# Substitutions in a minibinder against a Mycoplasmoides HPF/RaiA protein

The target is an HPF/RaiA family ribosome-associated protein from Mycoplasmoides, or possibly one domain of it.

Target sequence: MTNLNLQIRWKNMDKDVLAEEYFYNKITKLLDFNFVNVDEKFKAEITYYAKSNKYKSSLSFAIKGRPDVHAKSNEYSNLQHSINELVEKTLDQLRRIKTQFKNN

Starting binder: QPSISMTRAERQAYKRRHGDSLFRRWRARQGPNLSDRELLEKFEAALIRLGFDADMIRLIMRQARAILAQ

The two are predicted to dock like this:
């Protein structure tokens, strides 16, 4: 099991234990990129919007030799979908960055 | 029918990364003195709350039951 330092800020909702474990499991794929350090502090935020009954998630972390990565999801009524989209957007950014390293 | 948020590839990757891993990690954070039935009921309710679709819930719950039977 990967020892990621994941800190989740919960806005306008209580902490959800299963959502935390799901988020943790989904972001372990970020370690597939060698410029993502296992010791990095991954800062996440999950926001609940009561008016629309929707969730938004975001993630920030440092990588070696480049500006910090920032990603966020659109708003979804399904928290699992918000987390899935966030991780996919993050992976897309990391793949682009990987290509930049290879071209240099 | 609810919109499926996970792609087919994500579902396969989830299977490979052990649905039992999600249950084990979640179970470790539960209070003491829950029966196996109470754990499974609570876990399933939590999966529903997060928005997992019915097919994924069935798969994940099958794996959770297998863990408890060991």
């Amino acid at each position: 099991m990967t020892n990621l330092n994941l800190q989740i800020r919960w806005k306008n909702m209580d902490k959800d234990v299963l959502a935390e474990e799901y988020f943790y499991n989904k972001i372990t794929k970020l370690l597939d990129f060698n410029f993502v350090n296992v010791d990095e502090k991954f800062k996440a935020e999950i926001t609940y919007y009561a008016k629309s009954n929707k969730y938004k998630s975001s993630l920030s972390f440092a990588i070696k030799g480049r500006p910090d990565v920032h990603a966020k999801s659109n708003e979804y009524s399904n928290l699992q979908h918000s987390i899935n989209e966030l991780v996919e957007k993050t992976l897309d950014q990391l793949r682009r960055i990987k290509t930049q390293f290879k071209n240099n | 029918q609810p919109s499926i948020s996970m792609t087919r590839a994500e579902r396969q990757a989830y299977k490979r990364r052990h649905g039992d891993s999600l249950f084990r990690r979640w179970r470790a954070r539960q209070g003491p003195n829950l029966s196996d039935r109470e754990l499974l009921e609570k876990f399933e309710a939590a999966l529903i709350r997060l928005g997992f679709d019915a097919d994924m819930i069935r798969l994940i719950m099958r794996q959770a039951r297998a863990i408890l039977a060991q």

All structures and effects described here come from computation, not from experiment.

## Round 1

The first pair is p.Glu10Gln + p.Arg29Asn, both in the binder's first helix. Glu10 has no stable target contact. Arg29 packs against target Val17 and Glu21 and forms salt bridges with Glu20 and Glu21, though it sits near the like-charged Lys15.

Predicted affinity is far lower, and no reliable pose emerges. Short, neutral asparagine cannot make those salt bridges, a likely cause. The starting binder remains the working design.

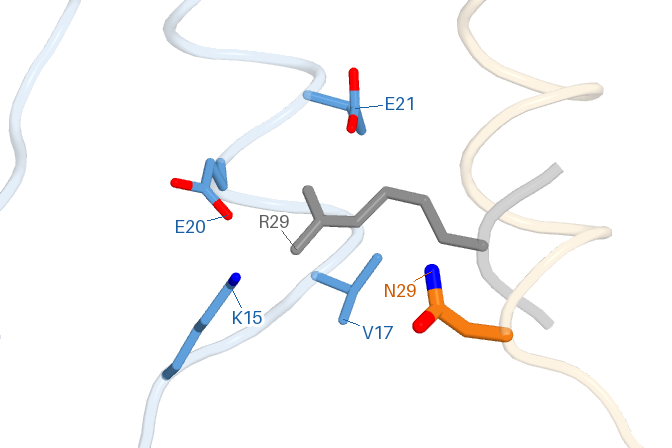
Binder p.Arg29Asn with target Lys15, Val17, Glu20 and Glu21, showing the old side chain in gray, the new in orange and the target in blue. Dashes in these pictures mark polar contacts in a single prediction; a bond that most other predictions lack is treated as absent in the text.

## Round 2

In the second helix, p.Phe43Ile + p.Leu50Met changes two residues that rest on target Leu18. Leu50 also touches target Ala19 and hydrogen-bonds to Gln80, backbone to backbone.

The variant comes out far behind in the prediction, with its placement uncertain. Both replacements are hydrophobic, so shape may matter around Leu18.

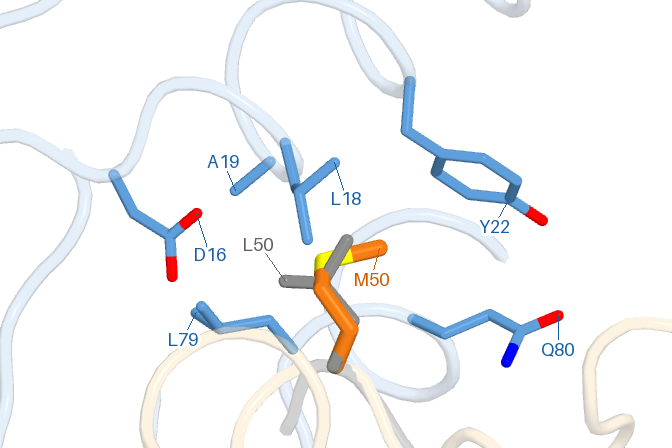
Binder p.Leu50Met near target Leu18, Ala19 and Gln80.

## Round 3

Next is p.Arg25Tyr + p.Arg29Ala. Binder Arg25 lies against target Glu21 and Tyr24, and like Arg29 it forms a salt bridge with Glu21.

Predicted affinity is much lower, without a dependable pose. Removing both positive partners of Glu21 is the probable reason.

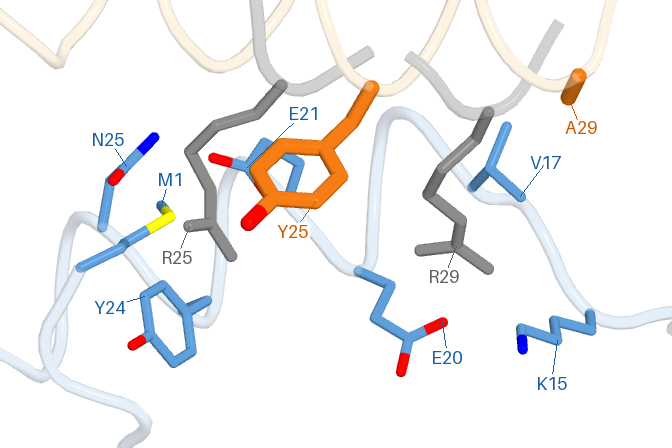
Binder p.Arg25Tyr + p.Arg29Ala near target Val17, Glu20, Glu21 and Tyr24.

## Round 4

With p.Leu47Phe + p.Arg49His, the binder changes a leucine that touches target Leu18 and an arginine that pairs with target Asp16.

This falls far behind in the prediction, and the binding position is unresolved. Phenylalanine may crowd Leu18, while mostly neutral histidine is a poor partner for aspartate.

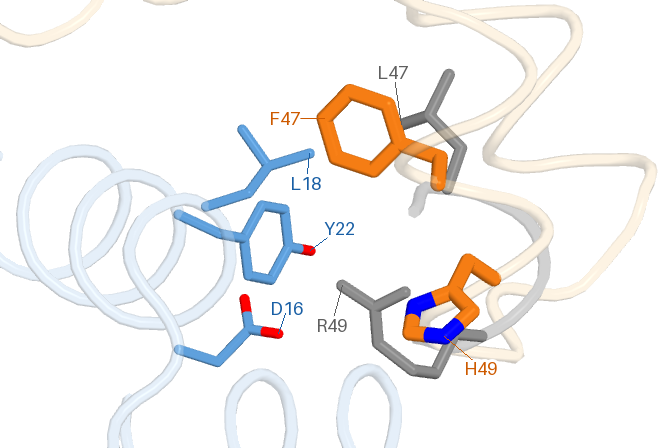
Binder p.Leu47Phe + p.Arg49His with target Asp16, Leu18 and Tyr22.

## Round 5

Here the substitutions are p.Leu22Tyr + p.Phe52Ala. Binder Leu22 nestles against target Leu18, Glu21 and Tyr22. Phe52, in the loop after the binder's second helix, contacts target Tyr22 and Gln80.

Predicted affinity is far lower, and no convincing complex forms. Adding bulk at one site and removing it at the other plausibly spoils the fit around Tyr22.

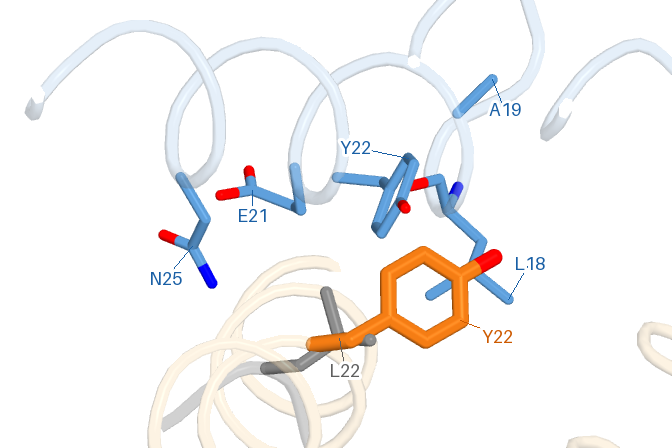
Binder p.Leu22Tyr, overlaid on the earlier pose, near target Leu18, Glu21 and Tyr22.

## Round 6

The pair p.Arg25Lys + p.Leu50Tyr alters the binder's contacts with target Glu21 and Tyr24, and with Leu18, Ala19 and Gln80.

It comes out far behind in the prediction, lacking a trustworthy pose. Lysine keeps the charge, so the cause may be arginine's lost shape and reach, tyrosine's bulk, or both.

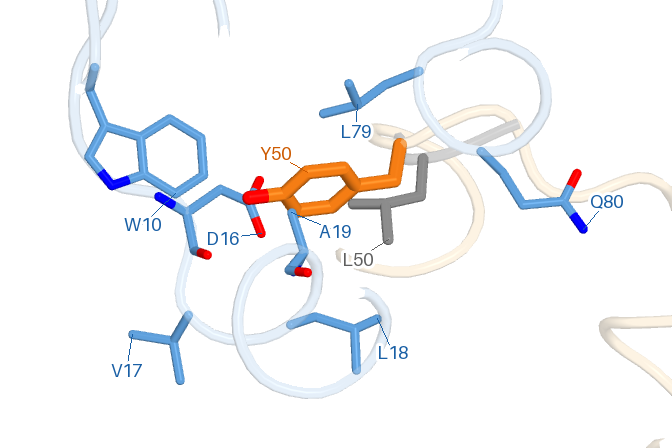
Binder p.Leu50Tyr, overlaid on the earlier pose, near target Asp16, Leu18, Ala19 and Gln80.

## Round 7

In p.Glu10Asp + p.Arg25Gln, binder Glu10 has no lasting contact, while Arg25 pairs with target Glu21.

Predicted affinity is again much lower, with no settled pose. The missing salt bridge is the likelier explanation, although an effect of Asp10 on the binder's helix cannot be excluded.

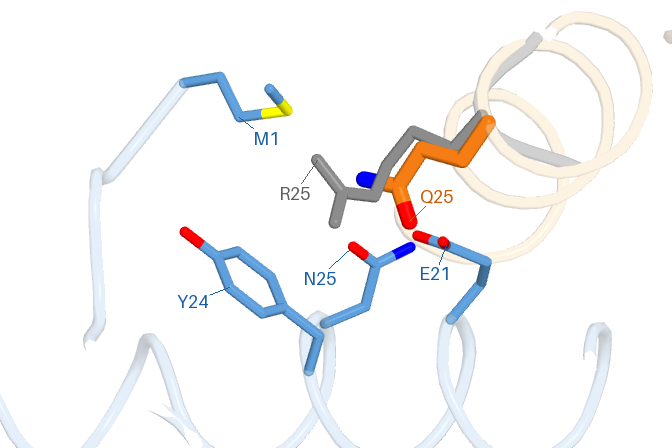
Binder p.Arg25Gln, overlaid on the earlier pose, near target Glu21 and Tyr24.

## Round 8

Now p.Leu50Tyr + p.Phe52Glu replaces the binder leucine on target Leu18 and Ala19 and the phenylalanine on target Tyr22 and Gln80.

The prediction puts this far behind and cannot place it reliably. Glutamate brings a charge where a nonpolar ring sat, probably a poor match, and tyrosine may add crowding.

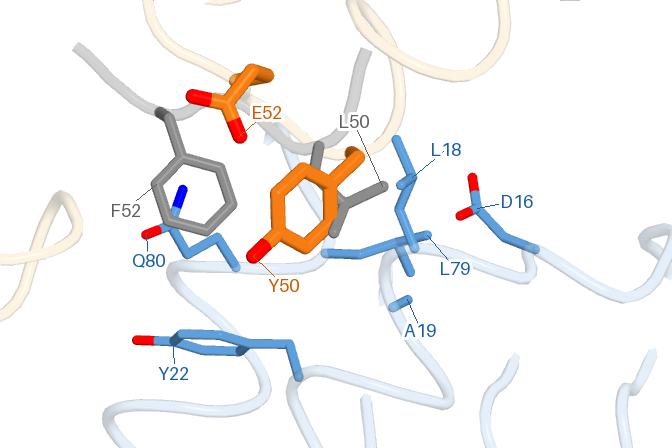
Binder p.Leu50Tyr + p.Phe52Glu near target Leu18, Ala19, Tyr22 and Gln80.

## Round 9

The next pair is p.Ser21Ile + p.Ala46Gly. Binder Ser21 only grazes target Asn25, and Ala46 sits against target Leu18.

Predicted affinity is higher, and this becomes the working design. The pose shifts, with Ile21 still grazing Asn25 and Gly46 only brushing Leu18. Losing a methyl group might let the helices settle differently, but the contacts do not explain the gain, and neither substitution can be credited alone.

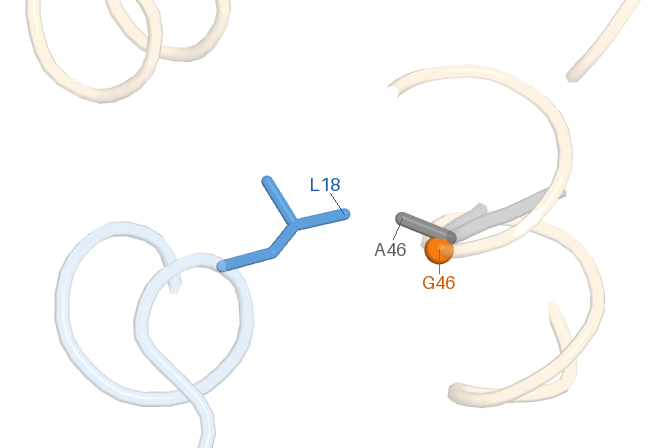
Binder p.Ala46Gly beside target Leu18.

## Round 10

Applied to the new working design, p.Arg29Gln + p.Phe52Leu changes the binder's link to target Glu20 and Glu21 and its ring against Tyr22 and Gln80.

The result is far behind in the prediction. Gln29 touches target Val17 and hydrogen-bonds to Glu21, while Leu52 keeps the ring's partners. Binder Leu50 leaves target Leu18 and gains Tyr22, Leu79 and Gln80, and binder Gly51 loses its backbone hydrogen bond to target Asn78. A neutral hydrogen bond apparently cannot replace the salt bridges, though the rearranged loop may contribute.

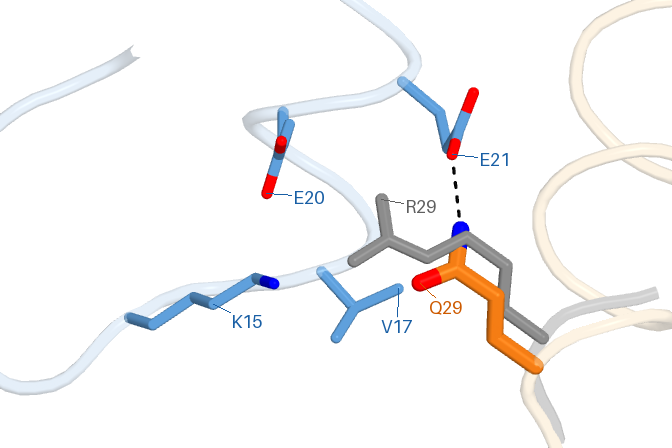
Binder p.Arg29Gln with target Lys15, Val17, Glu20 and Glu21.

## Round 11

The substitutions p.Gln1Tyr + p.Tyr14Val affect binder residues that lightly touch target Lys29, with Gln1 also brushing Glu88.

Predicted affinity is about the same, so the working design stays. Neither new residue holds a contact, suggesting that these glancing interactions matter little.

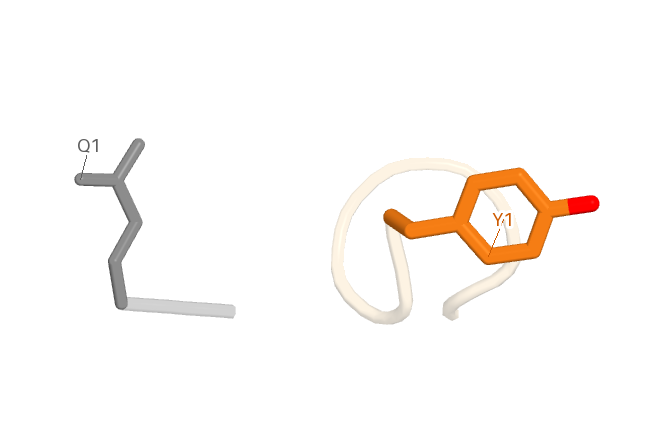
Binder p.Gln1Tyr, with the old binder overlaid on the new pose and no target residue close enough to draw.

## Round 12

In p.His18Tyr + p.Arg25Asn, binder His18 just reaches target Asn25, and Arg25 engages target Glu21 and Tyr24.

The variant comes out behind in the prediction. Binder Tyr18 now packs against target Asn25, and Leu50 gains target Tyr22. The binder's new Asn25 touches Glu21 but loses the salt bridge and the Tyr24 contact, which probably outweighs the added packing.

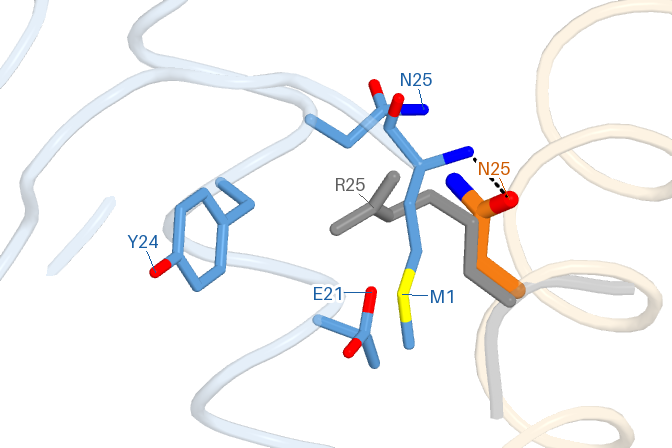
Binder p.Arg25Asn near target Glu21, Tyr24 and Asn25.

## Round 13

The pair p.Ile60Phe + p.Arg62Asp lies in the binder's third helix, where neither residue has a persistent target contact.

It comes out ahead in the prediction and becomes the working design. The new residues also stay off the target, but binder Gly51 moves its backbone hydrogen bond from target Asn78 to Gln80. An indirect effect on the loop is possible, though direct contacts offer no explanation.

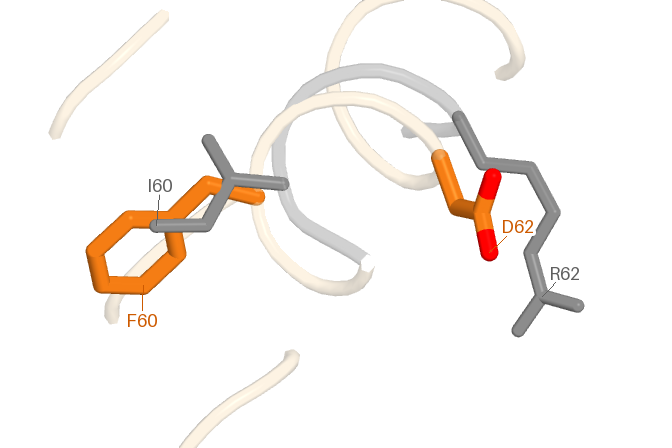
Binder p.Ile60Phe + p.Arg62Asp, with no target residue near enough to draw.

## Round 14

With p.Leu22Asn + p.Arg49Lys, the binder changes the leucine against target Leu18, Glu21 and Tyr22, and the arginine paired with Asp16.

Predicted affinity is far lower. Lys49 preserves the salt bridge, but Asn22 loses the leucine's packing and merely skims target Asn25. Binder Leu50 gains target Leu79, while Gly51 loses its bond to Gln80. The missing hydrophobic contact at position 22 seems the main cost.

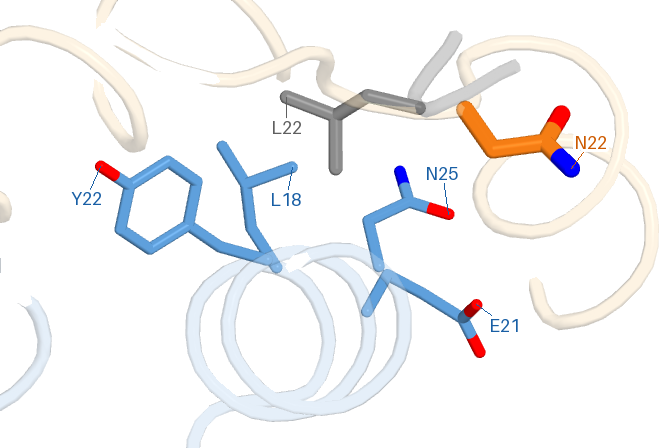
Binder p.Leu22Asn near target Leu18, Glu21, Tyr22 and Asn25.

## Round 15

Next comes p.Ile21Thr + p.Leu50Tyr. Binder Ile21 grazes target Asn25. Leu50 rests on target Leu18 and Ala19, with backbone hydrogen bonds to Leu79 and Gln80.

The prediction places this far behind. In a different pose, Thr21 has no stable contact. Tyr50 hydrogen-bonds to target Asp16 and touches it along with Leu18, Ala19, Tyr22 and Gln80, keeping a backbone bond only to Gln80. Despite its extra contacts, the larger ring may displace the binder.

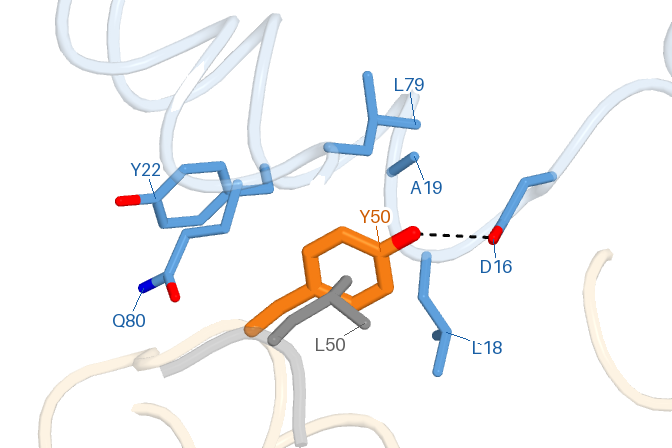
Binder p.Leu50Tyr near target Asp16, Leu18, Ala19, Tyr22 and Gln80, with the old binder overlaid on the new pose.

## Round 16

In p.Arg29Tyr + p.Gly51Ser, binder Arg29 bridges to target Glu20 and Glu21, and the Gly51 backbone bonds to target Gln80.

Predicted affinity is much lower. Tyr29 hydrogen-bonds to target Lys15 and touches it and Val17, while Ser51 contacts Gln80 without the hydrogen bond. As the pose shifts, binder Leu22 loses target Tyr22, and Arg25 loses its packing on Glu21 and Tyr24. Relieving the repulsion from Lys15 seems insufficient to offset these losses and the missing salt bridges.

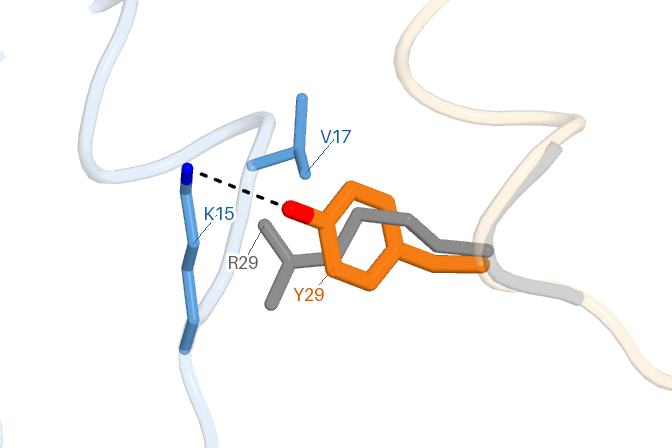
Binder p.Arg29Tyr with target Lys15 and Val17, the old binder overlaid on the new pose.

## Round 17

The pair p.Arg25Tyr + p.Arg29Met replaces both binder arginines facing target Glu21.

It comes out far behind in the prediction, with no credible pose. Both replacements offer packing surface but no charge, which probably leaves the target's glutamates without partners.

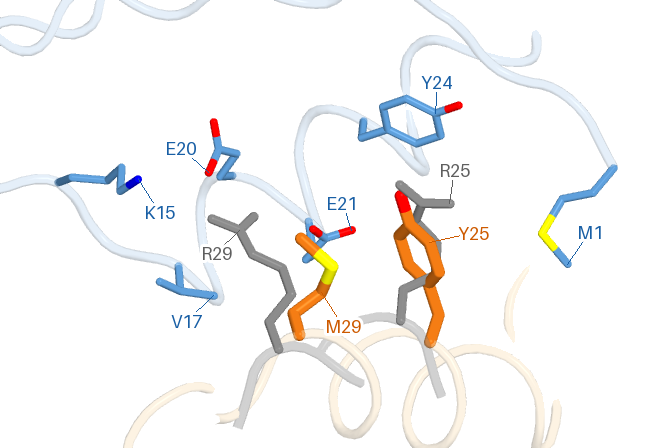
Binder p.Arg25Tyr + p.Arg29Met, overlaid on the earlier pose, near target Val17, Glu20, Glu21 and Tyr24.

## What the target wants from a binder

The best design is the one from round 13, carrying p.Ser21Ile + p.Ala46Gly + p.Ile60Phe + p.Arg62Asp. Its interface is confidently modelled, and its predicted affinity is far higher than the starting binder's.

Final binder: QPSISMTRAERQAYKRRHGDILFRRWRARQGPNLSDRELLEKFEAGLIRLGFDADMIRLFMDQARAILAQ

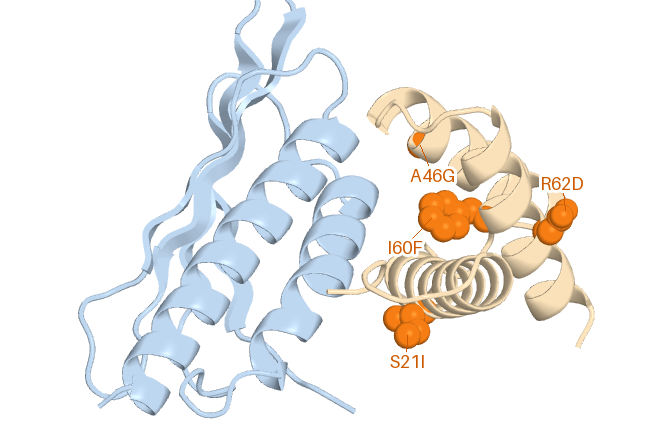
The final complex, with the target pale blue, the binder pale orange and side chains that differ from the start as orange spheres.

The predictions favor a close hydrophobic fit around target Leu18, supplied by binder Leu22, Trp26, Phe43, Leu47 and Leu50, with Phe52 against target Tyr22 and Gln80. They also favor positive charges facing the acidic residues: binder Arg25 and Arg29 for target Glu21, Arg29 for Glu20, and Arg49 for Asp16, where lysine can also form the bridge. The backbone of binder Leu50 and Gly51 anchors to target Leu79 and Gln80, and binder His18 adds a contact with target Asn25.

The changes to avoid, by these predictions, are neutral residues at binder positions 25 and 29, tyrosine at 50, and polar or resized side chains in place of the leucines and phenylalanines. Every substitution came in a pair, so these preferences are inferences. Both predicted gains came from leaving the main contacts in place and changing residues at the edge of the interface or away from it.